# Editing a nanobody against a putative pre-16S rRNA nuclease

The target is a bacterial putative pre-16S rRNA nuclease: MRILGIDHGDKRVGLALSDPLGITAQPLATISAVEAMAKIKDVIIQYPEIALIVVGLPKNLRGEIGPQGEKVQQFMAELKTITDLKIISWDERFSTKAMERELIEAGLSREKRKSVIDKLAAAAILQNYLDSQRHAPKN

The starting nanobody, numbered sequentially rather than by an antibody scheme, is the first reference: DVQLQASGGGSVQAGGSLRLSCVASQNVFTGMLAGWYRQVPGSQRERVALILLGLPLYAGSVEGRFTISRDNAKNSIYLQMNNLKPEDSAVYYCRAVAGGEYWGQGTQVTVSS

Here is the predicted structure of the unmutated complex.
Amino acid sequence: MRILGIDHGDKRVGLALSDPLGITAQPLATISAVEAMAKIKDVIIQYPEIALIVVGLPKNLRGEIGPQGEKVQQFMAELKTITDLKIISWDERFSTKAMERELIEAGLSREKRKSVIDKLAAAAILQNYLDSQRHAPKN
Amino acid sequence: DVQLQASGGGSVQAGGSLRLSCVASQNVFTGMLAGWYRQVPGSQRERVALILLGLPLYAGSVEGRFTISRDNAKNSIYLQMNNLKPEDSAVYYCRAVAGGEYWGQGTQVTVSS
């Protein structure tokens, strides 16, 4: 089965897709927020083996859902109107922070880091989810 | 424990090629980051080539000459090093980030002019 990862933003939505075994996440697309529902519906049709949608959920420094998290919850509610697939939220704080740290250490400029992060944020969220399912419980 | 074991180092003349391998005892190269670093005695360890969520990133000094690759079925990553230069001489270390951080013990590469 495949898993679809989503990074929702005000202007753009990032998509990532797992391999058929649900081990590795790869970026799929960055789409406009205005077109998001239509494009996601197309992706679900293109990949009928998608069995789960994982949506990144931003939380504030205290781990609370703020205004951006509320927008994500509204987005998830809208998603439920276009598909019967199971939709879950996933805390995105640690995966995106860890990715940014590695890009800083790689010496990328702020502008290049923003570009890479925008491209890979959905994949980072999805990969963190996949890792938690494969290694929890630990051996 | 997760163990990373690097191999494939050796001595080669400038212009030559080497292929480094790093095998993991568990499947840790499927995580956020896998890559190669190098260190010359007395210097800080520097990045050579990384795979970050499928995106390869290279140090400018090696771009076009080195290629990182991954084989998840073998729990391995590789570094193909072409057109080697004396300044590429170093101990090369592999690294994985997958929940935790893991480092190999290193393999020596020596390039003679």
């Amino acid at each position: 089965m495949r898993i679809l990862g989503i990074d929702h933003g005000d202007k753009r939505v990032g998509l990532a897709l797992s391999d058929p075994l649900g081990i590795t996440a790869q970026p799929l697309a960055t789409i406009s927020a205005v077109e998001a529902m239509a494009k996601i519906k197309d992706v679900i049709i293109q990949y009928p083996e998608i069995a789960l949608i994982v949506v990144g959920l931003p939380k504030n420094l205290r781990g609370e859902i703020g205004p951006q998290g509320e927008k994500v919850q509204q987005f998830m509610a809208e998603l439920k109107t276009i598909t019967d697939l199971k939709i879950i939220s996933w805390d995105e704080r640690f995966s995106t922070k860890a990715m940014e740290r590695e890009l800083i250490e790689a010496g990328l400029s702020r502008e290049k880091r923003k570009s890479v992060i925008d491209k890979l944020a959905a994949a980072a969220i999805l990969q963190n989810y996949l890792d938690s399912q494969r290694h929890a419980p630990k051996n | 424990d997760v163990q990373l074991q690097a191999s494939g180092g050796g001595s080669v003349q400038a212009g030559g090629s080497l292929r480094l391998s790093c095998v993991a005892s568990q499947n840790v190269f499927t995580g956020m980051l896998a890559g190669w670093y190098r260190q010359v005695p007395g210097s800080q360890r520097e990045r050579v080539a990384l795979i970050l969520l499928g995106l390869p990133l290279y140090a400018g000094s090696v771009e076009g000459r080195f290629t990182i690759s991954r084989d998840n079925a073998k729990n391995s990553i590789y570094l193909q090093m072409n057109n080697l230069k004396p300044e590429d001489s170093a101990v090369y270390y592999c690294r994985a980030v997958a929940g935790g951080e893991y480092w190999g013990q290193g393999t020596q590469v020596t390039v003679s002019s």

Every structure and every effect on binding described here is a computational prediction, not a measurement.

## M32F and L53Y

If M32F and L53Y were made together, binding would probably be compromised. In CDR1, M32 rests against target A98 and M99, whereas F32 only grazes target Q127. In CDR2, Y53 keeps the contacts of L53 with target L120, A123, A124 and Q127, and adds M99. Two larger side chains may be hard to seat together, but neither edit can be blamed individually.

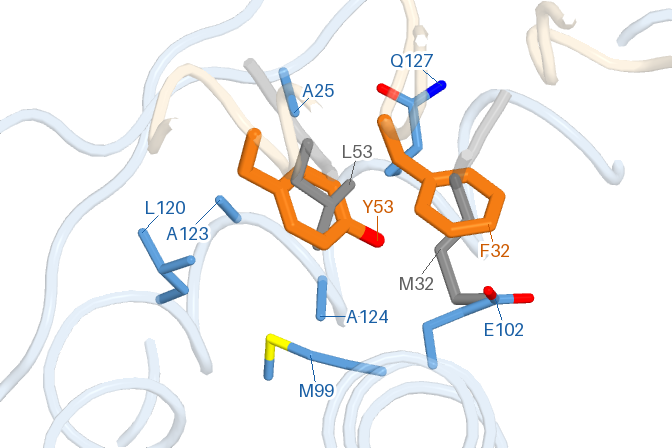
M32F and L53Y near target M99, L120, A124 and Q127, with old side chains in gray, new ones in orange and target residues in blue. Dashes in these pictures mark polar contacts in a single prediction; the description keeps to bonds found in a majority of the models.

## M32T

M32T seems to diminish predicted affinity. The short, polar threonine gives up methionine's contacts with target A98 and M99 and merely brushes Q127 and D131. Binder T30 gains a hydrogen bond to target R134, which apparently does not make up for the lost nonpolar contact.

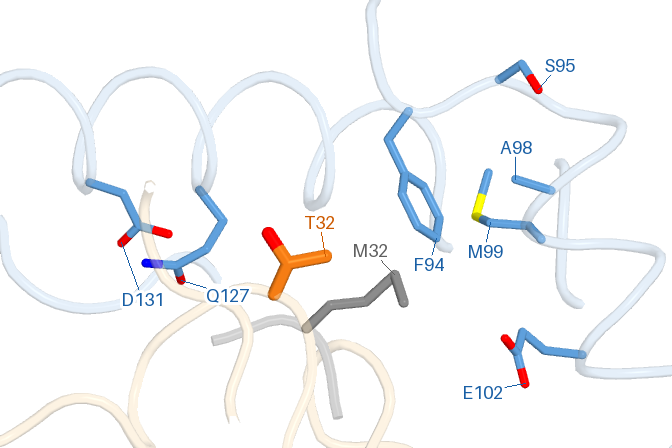
M32T with target A98, M99, Q127 and D131.

## L53G

Under L53G, predicted binding is much worse. L53 lies against a largely nonpolar helical patch formed by target L120, A123, A124 and Q127. With glycine there, the nanobody cannot be placed reliably on the target, which suggests that the leucine side chain is an anchor.

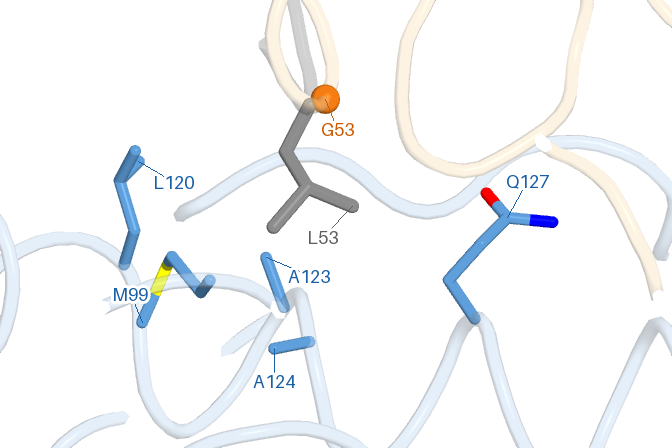
L53G, laid onto the earlier design's pose, with target L120, A123, A124 and Q127.

## L53P

If L53P were made, binding would probably be severely compromised. Again no dependable binding arrangement emerges. Proline is nonpolar, but its ring has less reach than leucine and restricts the backbone, so it likely cannot cover the same patch. The starting design remains the reference.

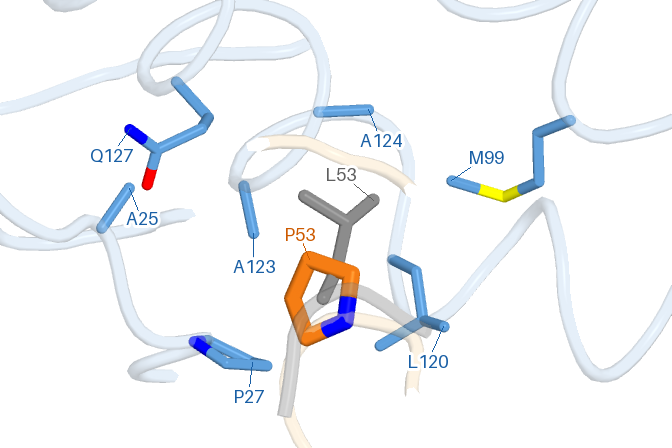
L53P with target L120, A123, A124 and Q127.

## T30L

T30L seems to enhance affinity in the model. T30, in CDR1, touches target I23 and makes a backbone hydrogen bond to Q127. L30 loses that bond but lies against both I23 and T24, a target loop that plausibly suits a larger nonpolar side chain.

The nanobody also settles differently: its M32 now meets target A124, Q127 and N128, while its L52 leaves target L120. The benefit may therefore come partly from repositioning. This mutant becomes the reference.

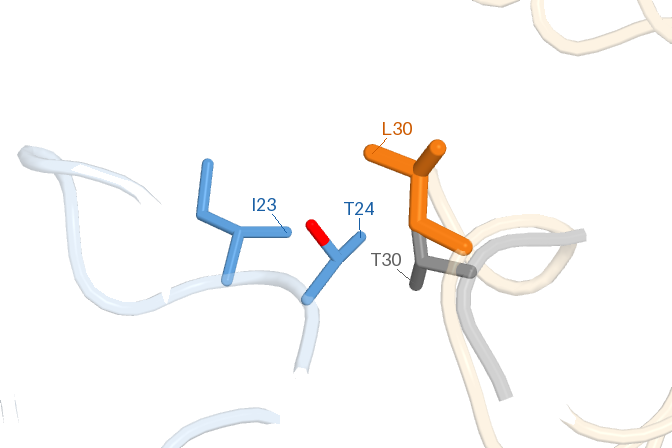
T30L with target I23 and T24.

## V28Q and G31K

Under the CDR1 pair V28Q and G31K, modelled binding is far worse. V28 sits against target H135, but Q28 only skims P137. G31 lightly touches target Q127 and D131, while K31 reaches T24 and brings its positive charge near R134. The nanobody moves, and its L30 loses target I23 and T24. Repulsion and lost nonpolar contact could both contribute, and the two edits cannot be separated here.

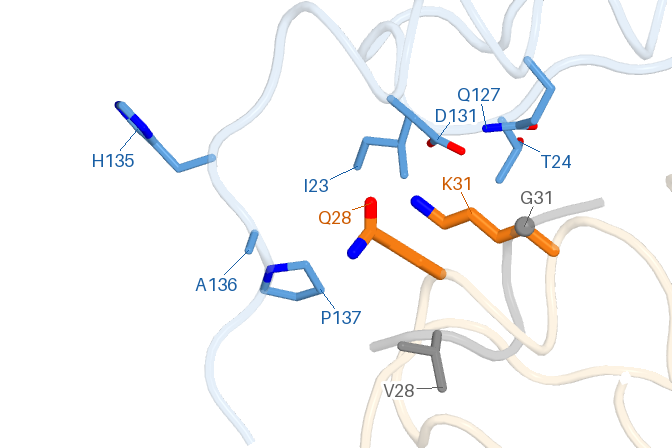
V28Q and G31K with target I23, T24, D131, H135 and P137.

## M32F

If M32F were made alone on the reference carrying L30, binding would probably be improved. M32 contacts target A124, Q127 and N128. F32 keeps A124 and the backbone hydrogen bond to D131, and trades the other two for S95, A98 and M99. Its ring thus spans two helical stretches of the target, which likely fills the space better.

The same edit fared poorly alongside L53Y with T30 still present, so its value appears to depend on its neighbors. The reference now carries T30L and M32F.

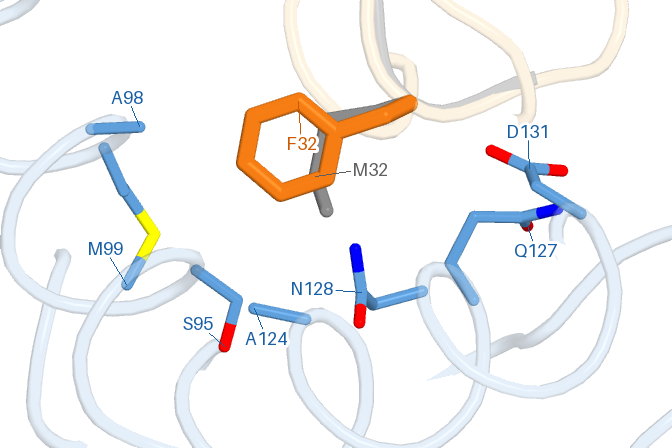
M32F with target S95, A98, M99, A124 and D131.

## F32N

F32N seems to diminish predicted affinity sharply. The phenylalanine ring covers target S95, A98, M99 and A124, and with asparagine the model finds no trustworthy placement for the nanobody. Together with the earlier threonine, this suggests that small polar side chains serve this site poorly.

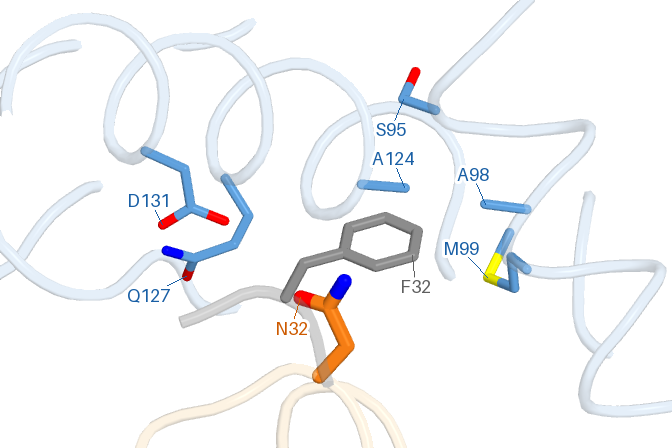
F32N with target S95, A98, M99 and A124.

## G99R and Y102P

Under G99R and Y102P, both in CDR3, computed binding is much worse. Binder G99 sits at the fringe of target D131, S132 and H135, and binder Y102 hydrogen-bonds to the backbone of H135. Neither replacement holds a lasting contact, and proline has no hydroxyl to make that bond. The nanobody shifts as well, costing its V28 the contact with target H135 and its F32 the backbone bond to D131.

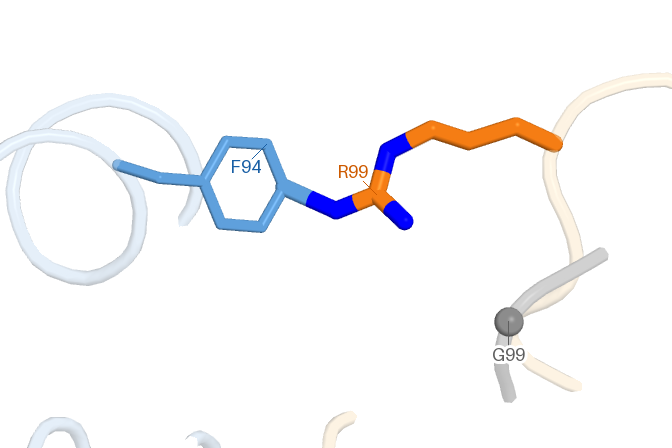
G99R near target F94, with the old binder laid onto the new pose.

## V28N

If V28N were made, binding would probably be compromised. The polar asparagine leaves target H135 for I23 and R134. As the nanobody repositions, its L30 loses target I23 and T24, and its F32 loses S95. Valine may matter because it helps hold CDR1 where these neighbors fit.

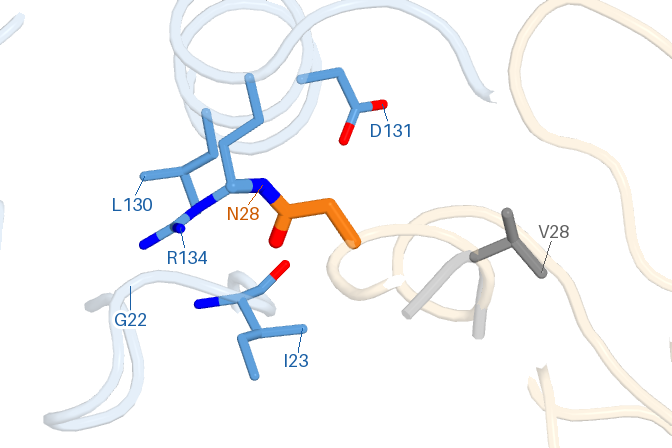
V28N with target I23, D131 and R134, with the old binder laid onto the new pose.

## L52V

L52V seems to diminish affinity in the prediction. L52, in CDR2, nestles against target M99 and L103, while the shorter valine makes only glancing contact with M99 and E102. Both side chains are hydrophobic, so the difference is probably one of reach.

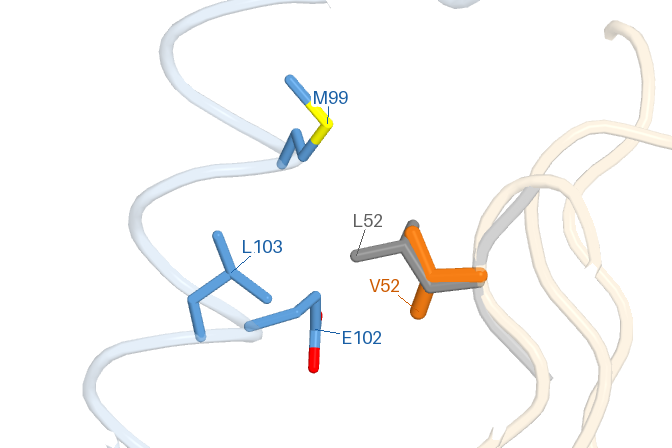
L52V with target M99, E102 and L103.

## G31D

Under G31D, predicted binding is far worse. Where glycine hardly touches the target, aspartate forms a salt bridge with R134 but also presses against the like-charged D131. Binder F32 loses target A124 and its backbone bond to D131, and binder V28 loses H135. A new salt bridge seems a poor trade when it brings repulsion and disturbs the loop.

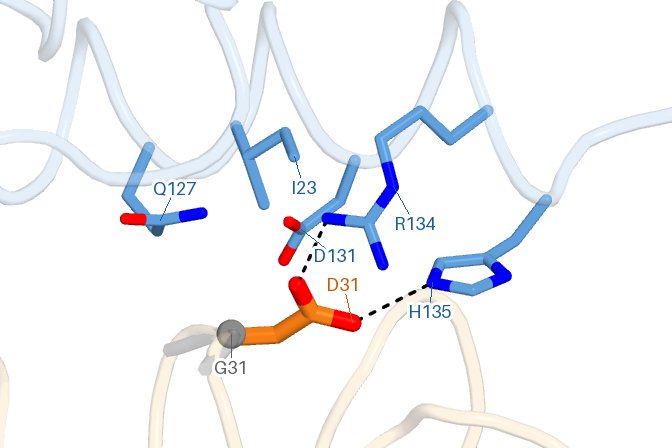
G31D with target Q127, D131, R134 and H135.

## L30Y and G31K

If L30Y and G31K were made, binding would probably be compromised. Y30 only grazes target T24 and Q127, losing leucine's hold on I23 and T24. K31 touches target Q127 and forms a salt bridge with D131, but lies near the positive R134. The nanobody moves, and its F32 loses target S95 and A124.

Neither edit is isolated, but position 31 faces opposite charges side by side, so either sign may meet repulsion.

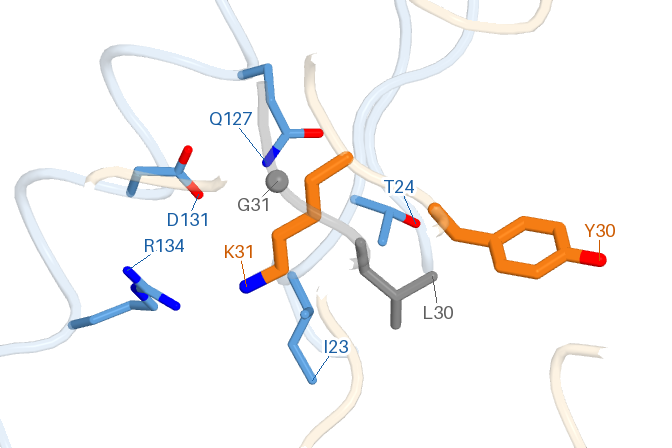
L30Y and G31K with target I23, T24, D131 and R134.

## G99R

G99R alone seems to diminish modelled affinity. Arginine lies against target D131 and R134, which is more contact than glycine makes, yet binder V28 loses target H135 and binder F32 loses S95 and A124. The bulky side chain may unsettle CDR1. The decline is smaller than with Y102P included, suggesting that the proline adds a cost of its own.

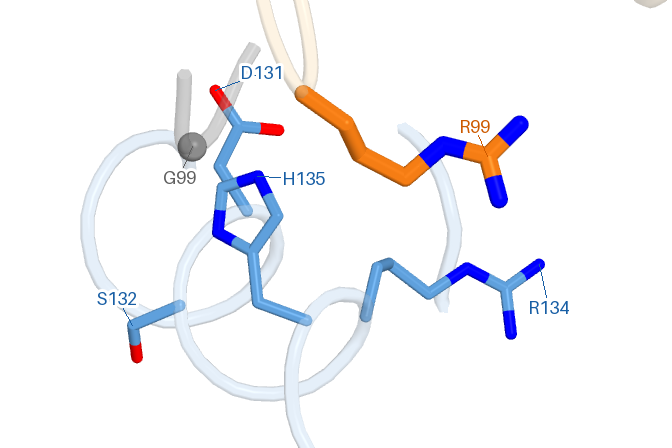
G99R with target D131, S132, R134 and H135.

## Q26Y and V97R

Under Q26Y and V97R, computed binding is worse. In CDR1, Y26 turns a faint contact with target H135 into firmer ones with A136 and P137. In CDR3, V97 just reaches target D131, whereas R97 sits near the like-charged R101. Binder V28 and L57 also lose target H135 and L103, respectively. These costs may outweigh the tyrosine's gain, though the share of each edit is unknown.

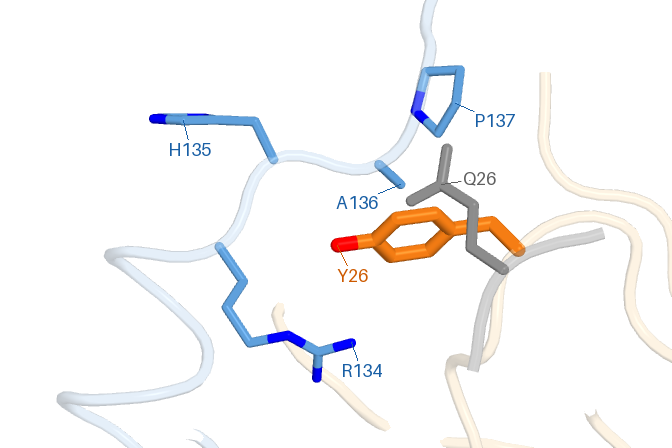
Q26Y with target H135, A136 and P137.

## L33I and L50G

If L33I and L50G were made, binding would probably be improved. I33, in CDR1, touches target E102 just as leucine does, while G50, in CDR2, gives up the contact of L50 with that residue. Binder L52 picks up target E102, L53 gains A123, and F32 gains Q127 but loses M99. Framework R47 no longer sits near the like-charged target R101.

Less bulk around target E102 may let neighboring side chains settle, but the contacts do not clearly explain the gain or credit either edit. Both are carried into the reference.

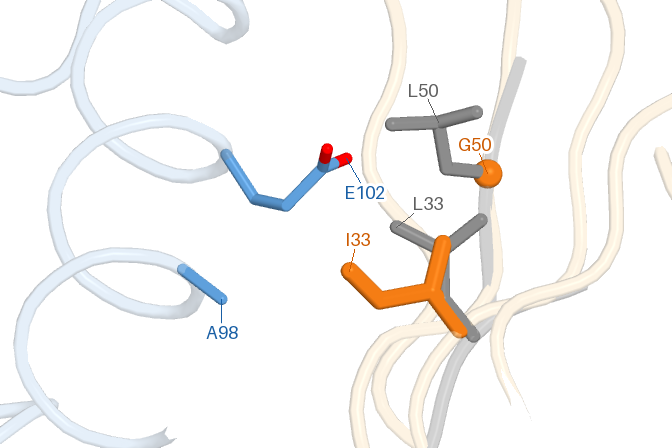
L33I and L50G with target A98 and E102.

## L52Q

L52Q seems to diminish predicted affinity greatly. Glutamine retains leucine's contacts with target M99 and E102 but loses L103, and it puts a polar amide at a partly hydrophobic site. Valine also lost target L103, so position 52 appears to need both length and nonpolar character. The reference is unchanged.

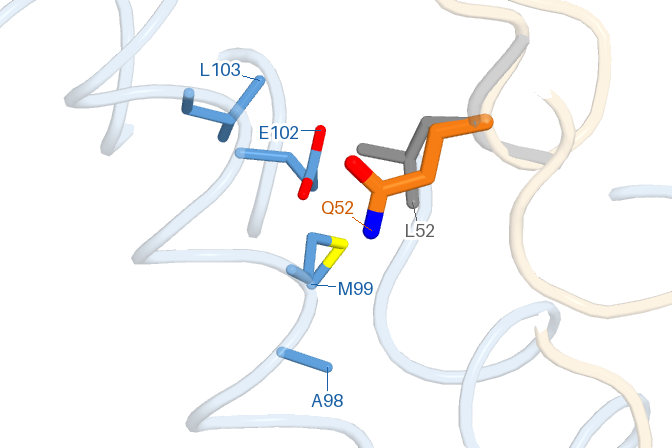
L52Q with target M99, E102 and L103.

## The resulting nanobody

The best design carries T30L, M32F, L33I and L50G. It is predicted to bind far better than the starting nanobody, with a confidently modelled interface.

Its sequence is: DVQLQASGGGSVQAGGSLRLSCVASQNVFLGFIAGWYRQVPGSQRERVAGILLGLPLYAGSVEGRFTISRDNAKNSIYLQMNNLKPEDSAVYYCRAVAGGEYWGQGTQVTVSS

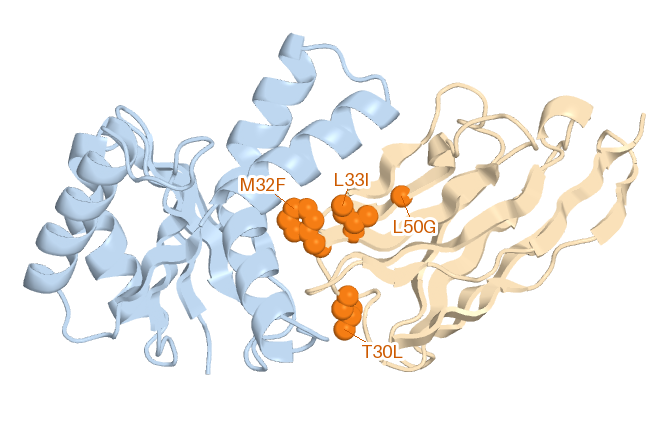
The whole final complex, with the target in pale blue, the binder in pale orange and the side chains that differ from the start as orange spheres.

## What this target wants from a binder

The predictions favor well-fitted hydrophobic side chains in CDR1 and CDR2. Binder L53 covers target L120, A123, A124 and Q127, and binder L52 reaches M99, E102 and L103. With leucine at binder position 30 against target I23 and T24, phenylalanine suits position 32, spanning target S95 and A98 on one side and A124, Q127 and N128 on the other. Binder V28 rests on target H135.

Target E102 is the polar center of the modelled interface, taking salt bridges from binder R47 and R95 and a hydrogen bond from Y37, although none of these was edited. Beside it, I33 and G50 are favored as a pair.

The predictions argue against shorter or polar side chains at binder position 52, small polar ones at 32, glycine or proline at 53, and polar replacements for V28. They also favor keeping Y102 and the glycines at binder positions 31 and 99, near target D131. Above all, they disfavor added bulk or charge that wins a new contact while pulling CDR1 off its existing ones.